# Designing a nanobody against SepF

The target was the cell division protein SepF, or possibly one domain of it.

Target sequence: MAMKDIMGKFKSGDEYVEIDMEEEKGDKRLLVEVERLDNYADSDRLQRKVREGSILLVKIKELKAKDMEELKRAVEKLRKTCLAINGDIAGMGEDWLIMTPPSAKVHREEQSN

Starting nanobody (numbered sequentially, not by an antibody scheme): QVQLVETGGGLVQAGGSLRLSCAASGRTFSKYDIAWFRQAPGTEREFVALIDTDGDTYYADSVKGRFVISRDNDKNMAYLQMNSLKSEDTAIYYCGALSESDFLSSPSLLELFYWGQGTQVTVSS

In silico complex, binder last:
């Protein structure tokens, strides 16, 4: 956990940990980017962005309607990338994916009776 | 459905090498992506390496350059060559086969795998 990135646990504030980054405090916001997966080749850009640390909201509606097999291959590639960086990926509704870098994960409920 | 058995673990000195093997049952091995994960006591299972059905490989940063994953579909085997071992590599190593699950509705990435029983690797300093 990045000694630099564990901020949420300290917002209650009775203990403080200073991260020695010699940097502009407050300038490192996590990006959430809205993206599209319209063809298989788009997966290369999405892989790069999630490796760079962005959370991606990826619209898949048009590719799903056009070519479900191409969509499946692209998503399988993206899933391997998210796995390899210890990030996450999940469907969001029928028309979107969410992909996360290692600093975030998609919360899931695993329910059965 | 696939069953997996890992072999090749053991005790090795730091700087040494081991080769792990993963034997799969059945003729469907070639349709699964195969991965190695590891788990040390008190930690979560951690990704190590993956080789997909096309032979493309993916590695965790902590092992890149030291470990090599490979597969032999004719023998239903996958391998993890581990070189330049460090004490931090001590763990139970699991082979996993990634199922063809619904990509739009995923519980967790680890739940997508069929797992073997694991093999212990211990690196002494």
């Amino acid at each position: 956990m990045a000694m630099k990135d564990i901020m949420g646990k300290f917002k209650s504030g009775d203990e403080y940990v200073e991260i020695d980054m010699e940097e502009e405090k407050g300038d490192k916001r996590l990006l959430v980017e809205v993206e599209r997966l319209d063809n298989y080749a788009d997966s290369d850009r999405l892989q790069r962005k999630v490796r760079e640390g962005s959370i991606l909201l990826v619209k898949i509606k048009e590719l799903k309607a056009k070519d479900m097999e191409e969509l499946k291959r692209a998503v399988e590639k993206l899933r391997k990338t998210c796995l390899a960086i210890n990030g996450d990926i999940a469907g969001m509704g029928e028309d979107w994916l969410i992909m996360t870098p290692p600093s975030a994960k998609v919360h899931r409920e695993e329910q059965s009776n | 459905q696939v069953q997996l058995v890992e072999t090749g673990g053991g005790l090795v000195q730091a700087g040494g090498s081991l080769r792990l093997s993963c034997a799969a049952s059945g003729r469907t091995f070639s349709k699964y992506d195969i991965a190695w994960f590891r788990q040390a006591p008190g930690t979560e299972r951690e990704f190590v390496a993956l080789i997909d059905t096309d032979g493309d490989t993916y590695y965790a940063d902590s092992v890149k350059g030291r470990f090599v994953i490979s597969r032999d579909n004719d023998k239903n085997m996958a391998y993890l060559q581990m070189n330049s071992l460090k004490s931090e590599d001590t763990a139970i190593y699991y082979c996993g086969a990634l199922s063809e699950s619904d990509f739009l509705s995923s519980p967790s990435l680890l739940e997508l795998f069929y797992w073997g029983q694991g093999t212990q690797v211990t690196v002494s300093s």

All structures and binding outcomes here are computational predictions, and none has been measured.

## CDR3 and the target's helical face

The first variant combined S108K and E111T in the binder's CDR3 loop. Ser108 had only grazed the target's Arg108, and Glu111 had no steady partner. Predicted affinity fell sharply, and no reliable bound arrangement emerged. A lysine beside an arginine could have brought charge repulsion, but the effects of the two changes could not be separated.

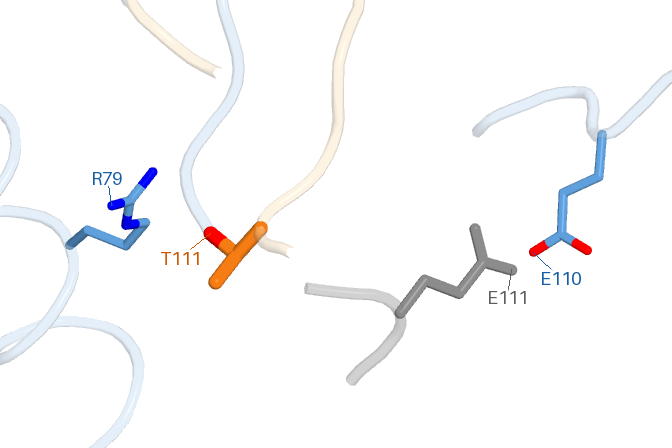
E111T near the target's Arg79 and Glu110, with the variant laid onto the earlier design's pose (old side chain gray, new one orange, target residues blue). In every panel, a dashed line is a polar contact in that particular model; a bond that most other predictions lack is treated as absent in the text.

F103V shrank a binder side chain that had rested against the target's Met68, Leu71, Lys72 and Val75. Predicted affinity held about level, so the starting design remained the running best. Val103 touched only Val75, which suggested that a small hydrophobic group could serve here about as well as an aromatic ring.

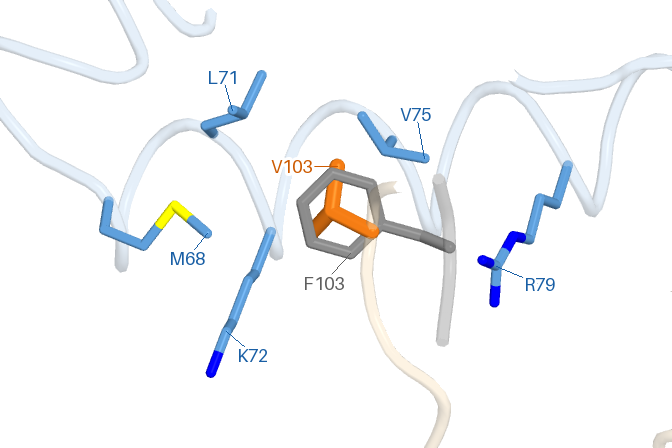
F103V beside the target's Met68, Leu71, Lys72, Val75 and Arg79.

S101A removed the hydroxyl from a binder serine that had lightly brushed the target's Arg79. The change was computed to be roughly neutral and was not kept. Ala101 stayed at the margin of Arg79. Elsewhere, the binder's Glu44 gained a salt bridge to the target's Lys105 and its Leu109 reached the target's Ile89, while its Phe103 left Met68. The hydroxyl apparently contributed little in this setting.

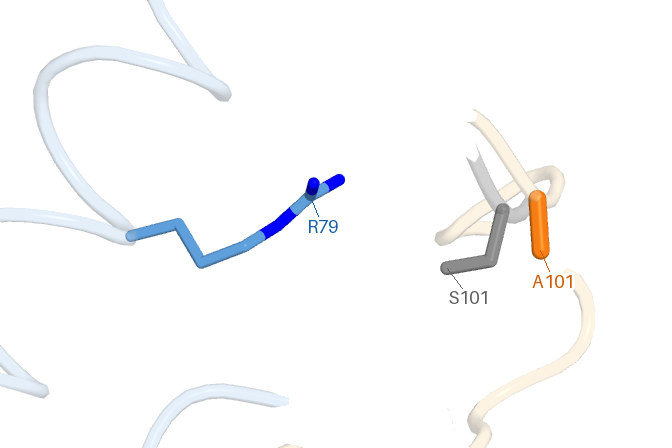
S101A next to the target's Arg79.

## Contacts with the target's Lys80, Leu83 and Arg108

The next variant paired D52Y with F113D. The binder's Asp52, in CDR2, had lain against the target's Lys80 and formed a salt bridge with it, while its Phe113, in CDR3, had leaned on the target's Leu83. Together the changes were computed to be highly unfavorable, and the complex could not be modelled with confidence. One removed a complementary charge and the other put a charge beside a hydrophobic residue, so either could have been responsible.

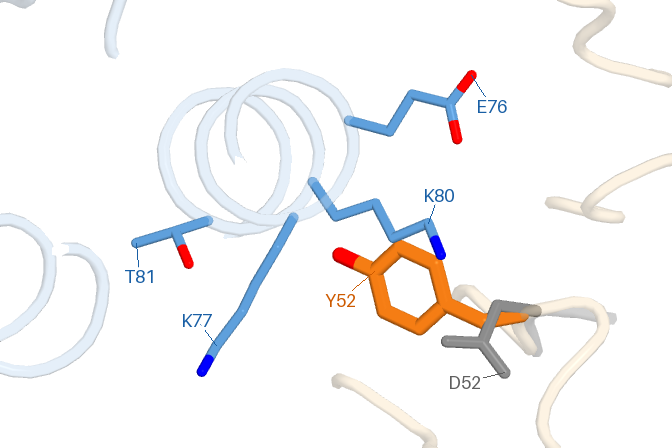
D52Y near the target's Glu76, Lys77, Lys80 and Thr81, with the variant laid onto the earlier design's pose.

S108T added a methyl group to the binder serine at the edge of the target's Arg108. Predicted binding was essentially unchanged, and the starting design stayed in place. Thr108 made fuller contact with the arginine, but the binder's Phe103 lost touch with the target's Met68 and Lys72. The gain and the losses may have offset each other.

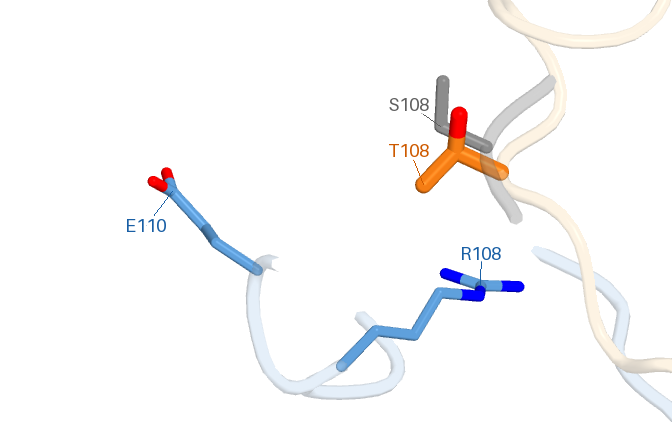
S108T beside the target's Arg108 and Glu110.

D33K and F103Y came together. The binder's Asp33, in CDR1, had formed another salt bridge with the target's Lys80, and its Phe103 had covered the patch from Met68 to Val75. This pair was predicted to diminish binding greatly and gave no dependable pose. Charge reversal opposite Lys80 was a plausible cause, although the tyrosine's hydroxyl might also have suited the largely hydrophobic patch poorly.

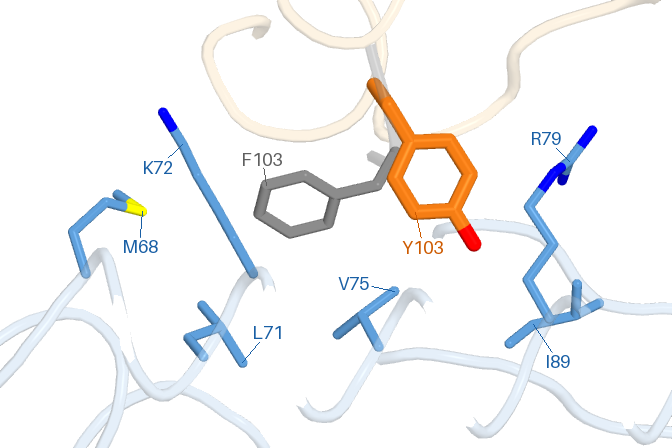
F103Y among the target's Met68, Leu71, Lys72, Val75, Arg79 and Ile89.

## CDR3 along the target's arginines and strands

L98W and E111K altered two peripheral CDR3 residues. Leu98 had only skimmed the target's Arg79, and Glu111 had no lasting contact. Predicted affinity dropped steeply, with no convincing placement of the binder. The sparse original contacts did not explain this. Tryptophan may have crowded the loop, or lysine may have been repelled by the basic surface nearby.

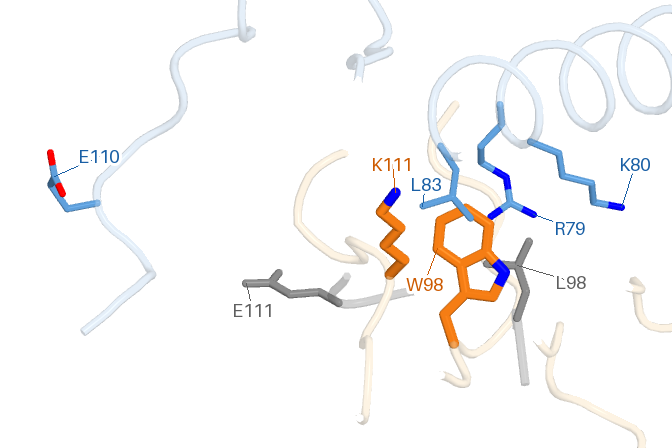
L98W and E111K near the target's Arg79, Lys80, Leu83 and Glu110.

S106T and P107K replaced neighboring binder residues that had each made a backbone hydrogen bond with the target's Arg108. Predicted affinity rose, and this variant became the running best. Thr106 kept its bond, whereas Lys107 only grazed the arginine. The binder's Ser105 gained a backbone-to-backbone hydrogen bond with Gly91, and its Leu109 settled against Ile89, both on a target strand. Meanwhile, the binder's Asp33 lost its salt bridge and its Leu112 left the target's Arg79. Removing proline's ring may have let the loop fit the strand better, though this variant isolated neither change.

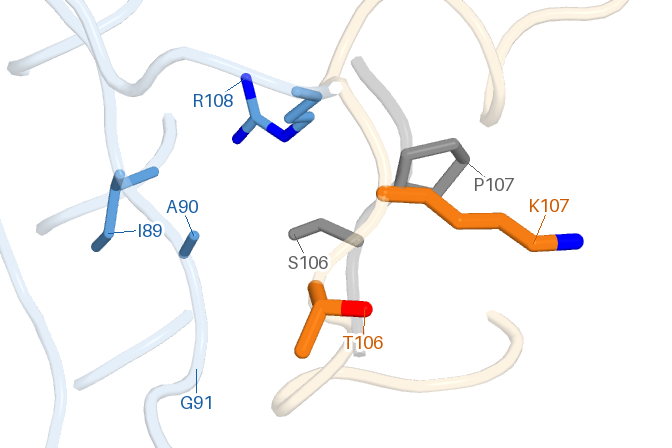
S106T and P107K beside the target's Ile89, Ala90, Gly91 and Arg108.

On that new background, S108M lengthened the binder's Ser108, which still sat just within reach of the target's Arg108. The change was computed to be strongly unfavorable, and no trustworthy complex was found. Since threonine had been tolerated earlier, the position probably had room for a short side chain but not a long one.

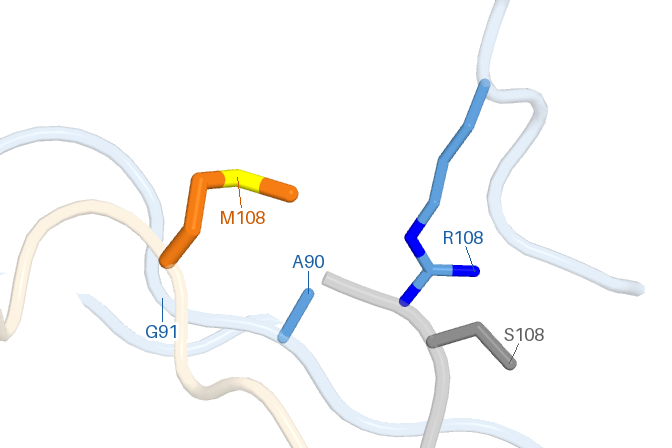
S108M near the target's Ala90, Gly91 and Arg108, with the variant laid onto the earlier design's pose.

## CDR2 and the middle of CDR3

D52Y and F103Y were then tried as a pair. The binder's Asp52 had retained its contact and salt bridge with the target's Lys80. Its Phe103 had covered the usual patch and also made a backbone hydrogen bond with the target's Arg79. A large fall in predicted affinity followed, leaving the binder without a well-defined position. Losing the salt bridge was a reasonable explanation, but neither tyrosine had been tested alone.

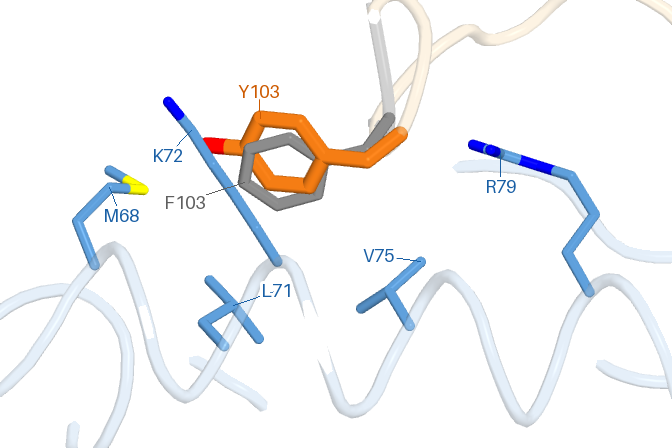
F103Y beside the target's Met68, Leu71, Lys72, Val75 and Arg79.

S105V changed the binder residue whose backbone had paired with that of the target's Gly91. It was predicted to diminish binding and was set aside. Val105 kept the same hydrogen bond, so the contacts did not account for the decline. A branched, nonpolar side chain may have fitted less comfortably so close to the strand.

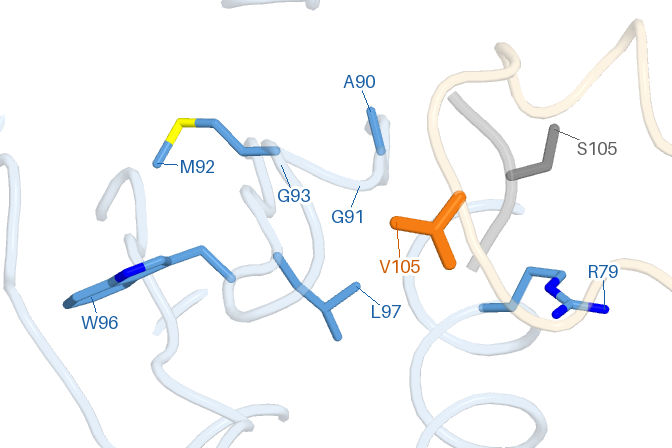
S105V near the target's Arg79, Ala90, Gly91, Met92, Gly93, Trp96 and Leu97.

F103K and L109P replaced two hydrophobic binder residues. Phe103 had lain across the target's Met68, Leu71, Lys72 and Val75, and Leu109 against its Leu83 and Ile89. The combination was computed to be unfavorable. Lys103 kept the backbone bond to Arg79 but traded the patch for the target's Glu76, and Pro109 touched only Leu83. The binder's Asp33 regained its salt bridge, while its framework residue Phe37 lost the target's Leu83. The overall loss of hydrophobic contact probably outweighed the recovered charge pair.

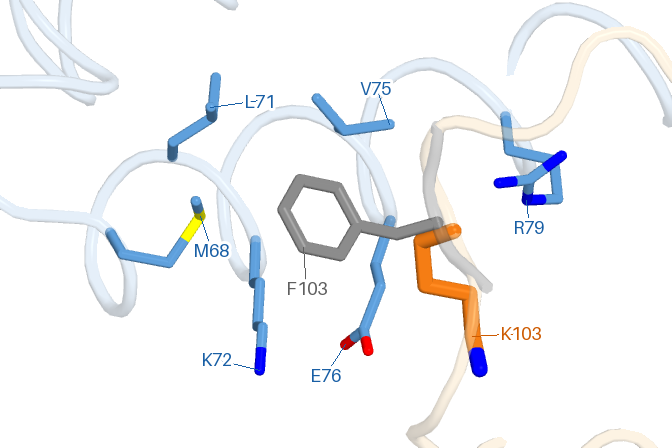
F103K among the target's Met68, Leu71, Lys72, Val75, Glu76 and Arg79.

## The three CDRs around the target's Lys80

D33E was combined with F103V. In the running best, the binder's Asp33 had hardly reached the target's Lys80, while its Phe103 had held the patch from Met68 to Val75 and the backbone bond to Arg79. The pair was predicted to boost binding, and both changes were carried forward.

Glu33 lay against Lys80 and formed a salt bridge with it, despite coming near the target's similarly charged Glu76. Val103 touched Lys72 and Val75. In the binder's CDR3, Ser101 gained a hydrogen bond to the target's Arg79, and Leu104 reached its Gly91 and Glu94. The binder's Asp52 lost close packing with Lys80 but kept its salt bridge. Glutamate's extra reach was a likely contributor, since F103V alone had been neutral, although that test used the starting design.

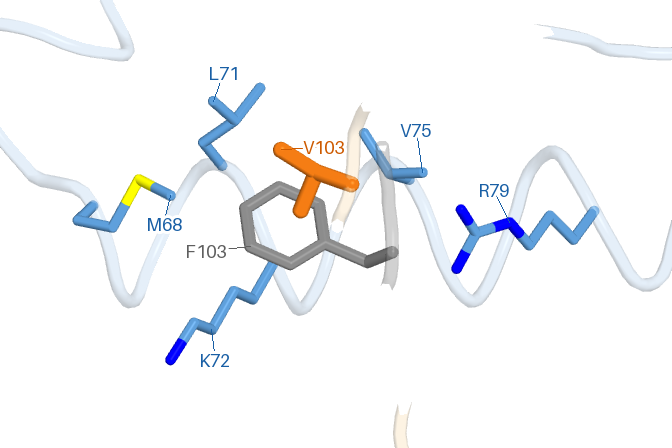
F103V next to the target's Met68, Leu71, Lys72, Val75 and Arg79.

K107P restored the binder's original proline in place of a lysine that by now made a backbone hydrogen bond with the target's Arg108. Predicted affinity fell, so the lysine stayed. Pro107 kept that bond, but the binder shifted. Its Glu33 no longer packed against the target's Lys80, its Asp102 lost a backbone bond to Arg79, and its Val103 left Lys72. This single change supported a role for Lys107 in the earlier gain, probably through the shape it allowed the loop to take.

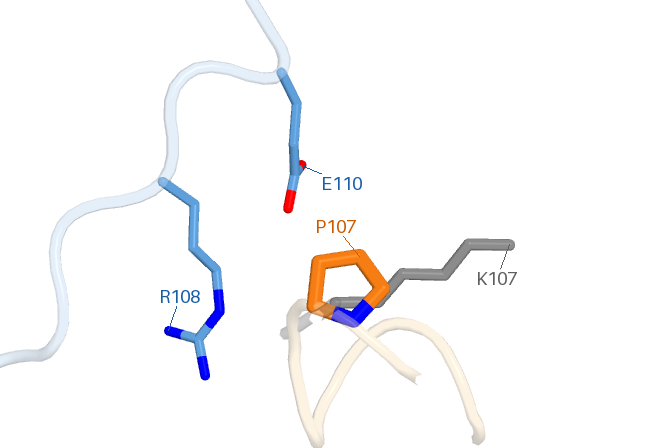
K107P beside the target's Arg108 and Glu110.

L50W enlarged a CDR2 side chain that had rested on the target's Lys80. It was predicted to diminish binding severely and was dropped. Trp50 touched both Lys80 and Leu83 on the target, but the binder's Glu33 lost its packing against Lys80. The bulky ring probably disturbed the fit around the lysine, costing more than the added contact supplied.

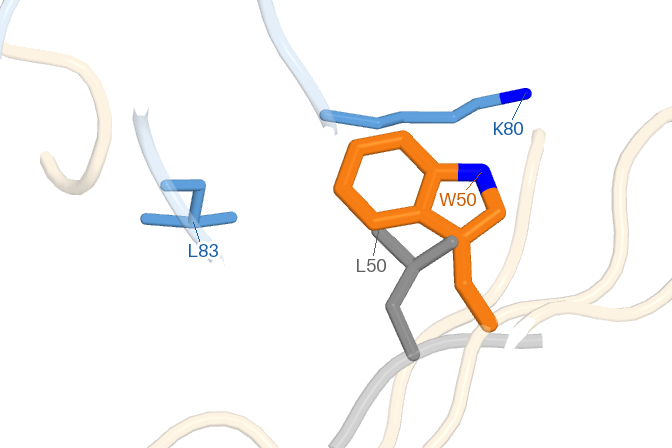
L50W against the target's Lys80 and Leu83.

S101A was tried again, this time removing a binder serine that had been hydrogen-bonded to the target's Arg79. The change was computed to be favorable, and the variant became the running best. Ala101 only brushed the arginine, so its contacts did not explain the gain. Alanine may have suited the remodelled loop, given that the same change had been neutral in the starting design.

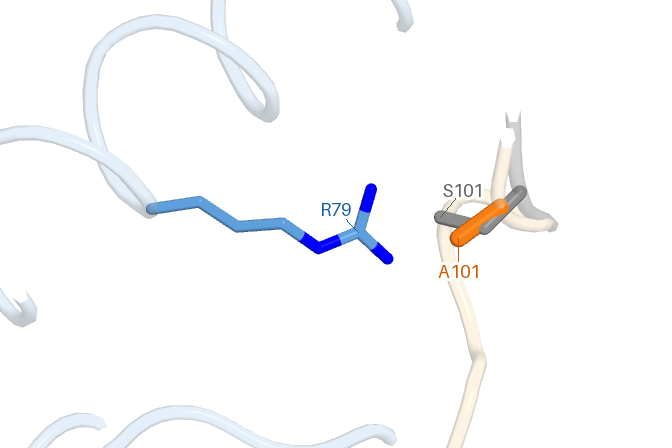
S101A beside the target's Arg79.

## What SepF wants from a binder

The best design overall carried D33E, S101A, F103V, S106T and P107K. Its predicted binding was far better than that of the starting nanobody, and its modelled interface was moderately confident.

Final sequence: QVQLVETGGGLVQAGGSLRLSCAASGRTFSKYEIAWFRQAPGTEREFVALIDTDGDTYYADSVKGRFVISRDNDKNMAYLQMNSLKSEDTAIYYCGALSEADVLSTKSLLELFYWGQGTQVTVSS

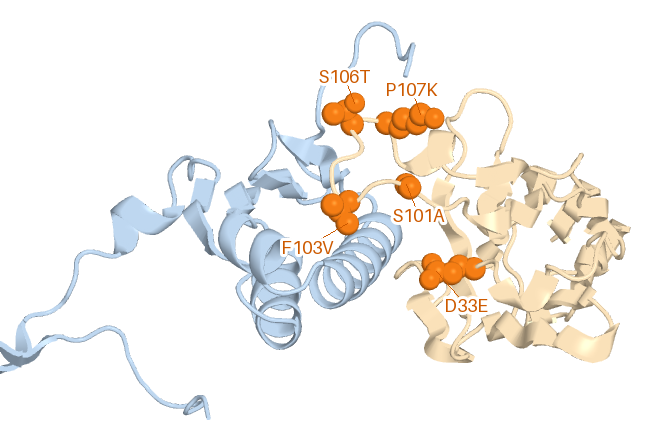
The whole final complex, with the target pale blue, the binder pale orange and the side chains that differ from the start as orange spheres.

The predictions favored surrounding the target's Lys80 with acidic binder residues, Glu33 and Asp52, backed by Leu50 and Tyr58. The neighboring Leu83 was covered by hydrophobic side chains from the binder's Phe37, Phe47, Leu109 and Phe113, with Leu109 also reaching the target's Ile89. At binder position 103, valine was enough for the patch around the target's Leu71, Lys72 and Val75.

Much of the remaining interface used backbone hydrogen bonds, linking the binder's Asp102 to the target's Arg79, Ser105 to Gly91, and Thr106 and Lys107 to Arg108. In this loop the predictions favored small side chains: alanine at 101, serine at 105, and serine or threonine at 108. They also preferred lysine to proline at 107.

Single changes argued against tryptophan at binder position 50, valine at 105 and methionine at 108. With less certainty, because the changes came in pairs, the predictions also discouraged removing the acids at 33 and 52, replacing Glu111, enlarging Leu98, putting tyrosine or lysine at 103, and giving up Leu109 or Phe113.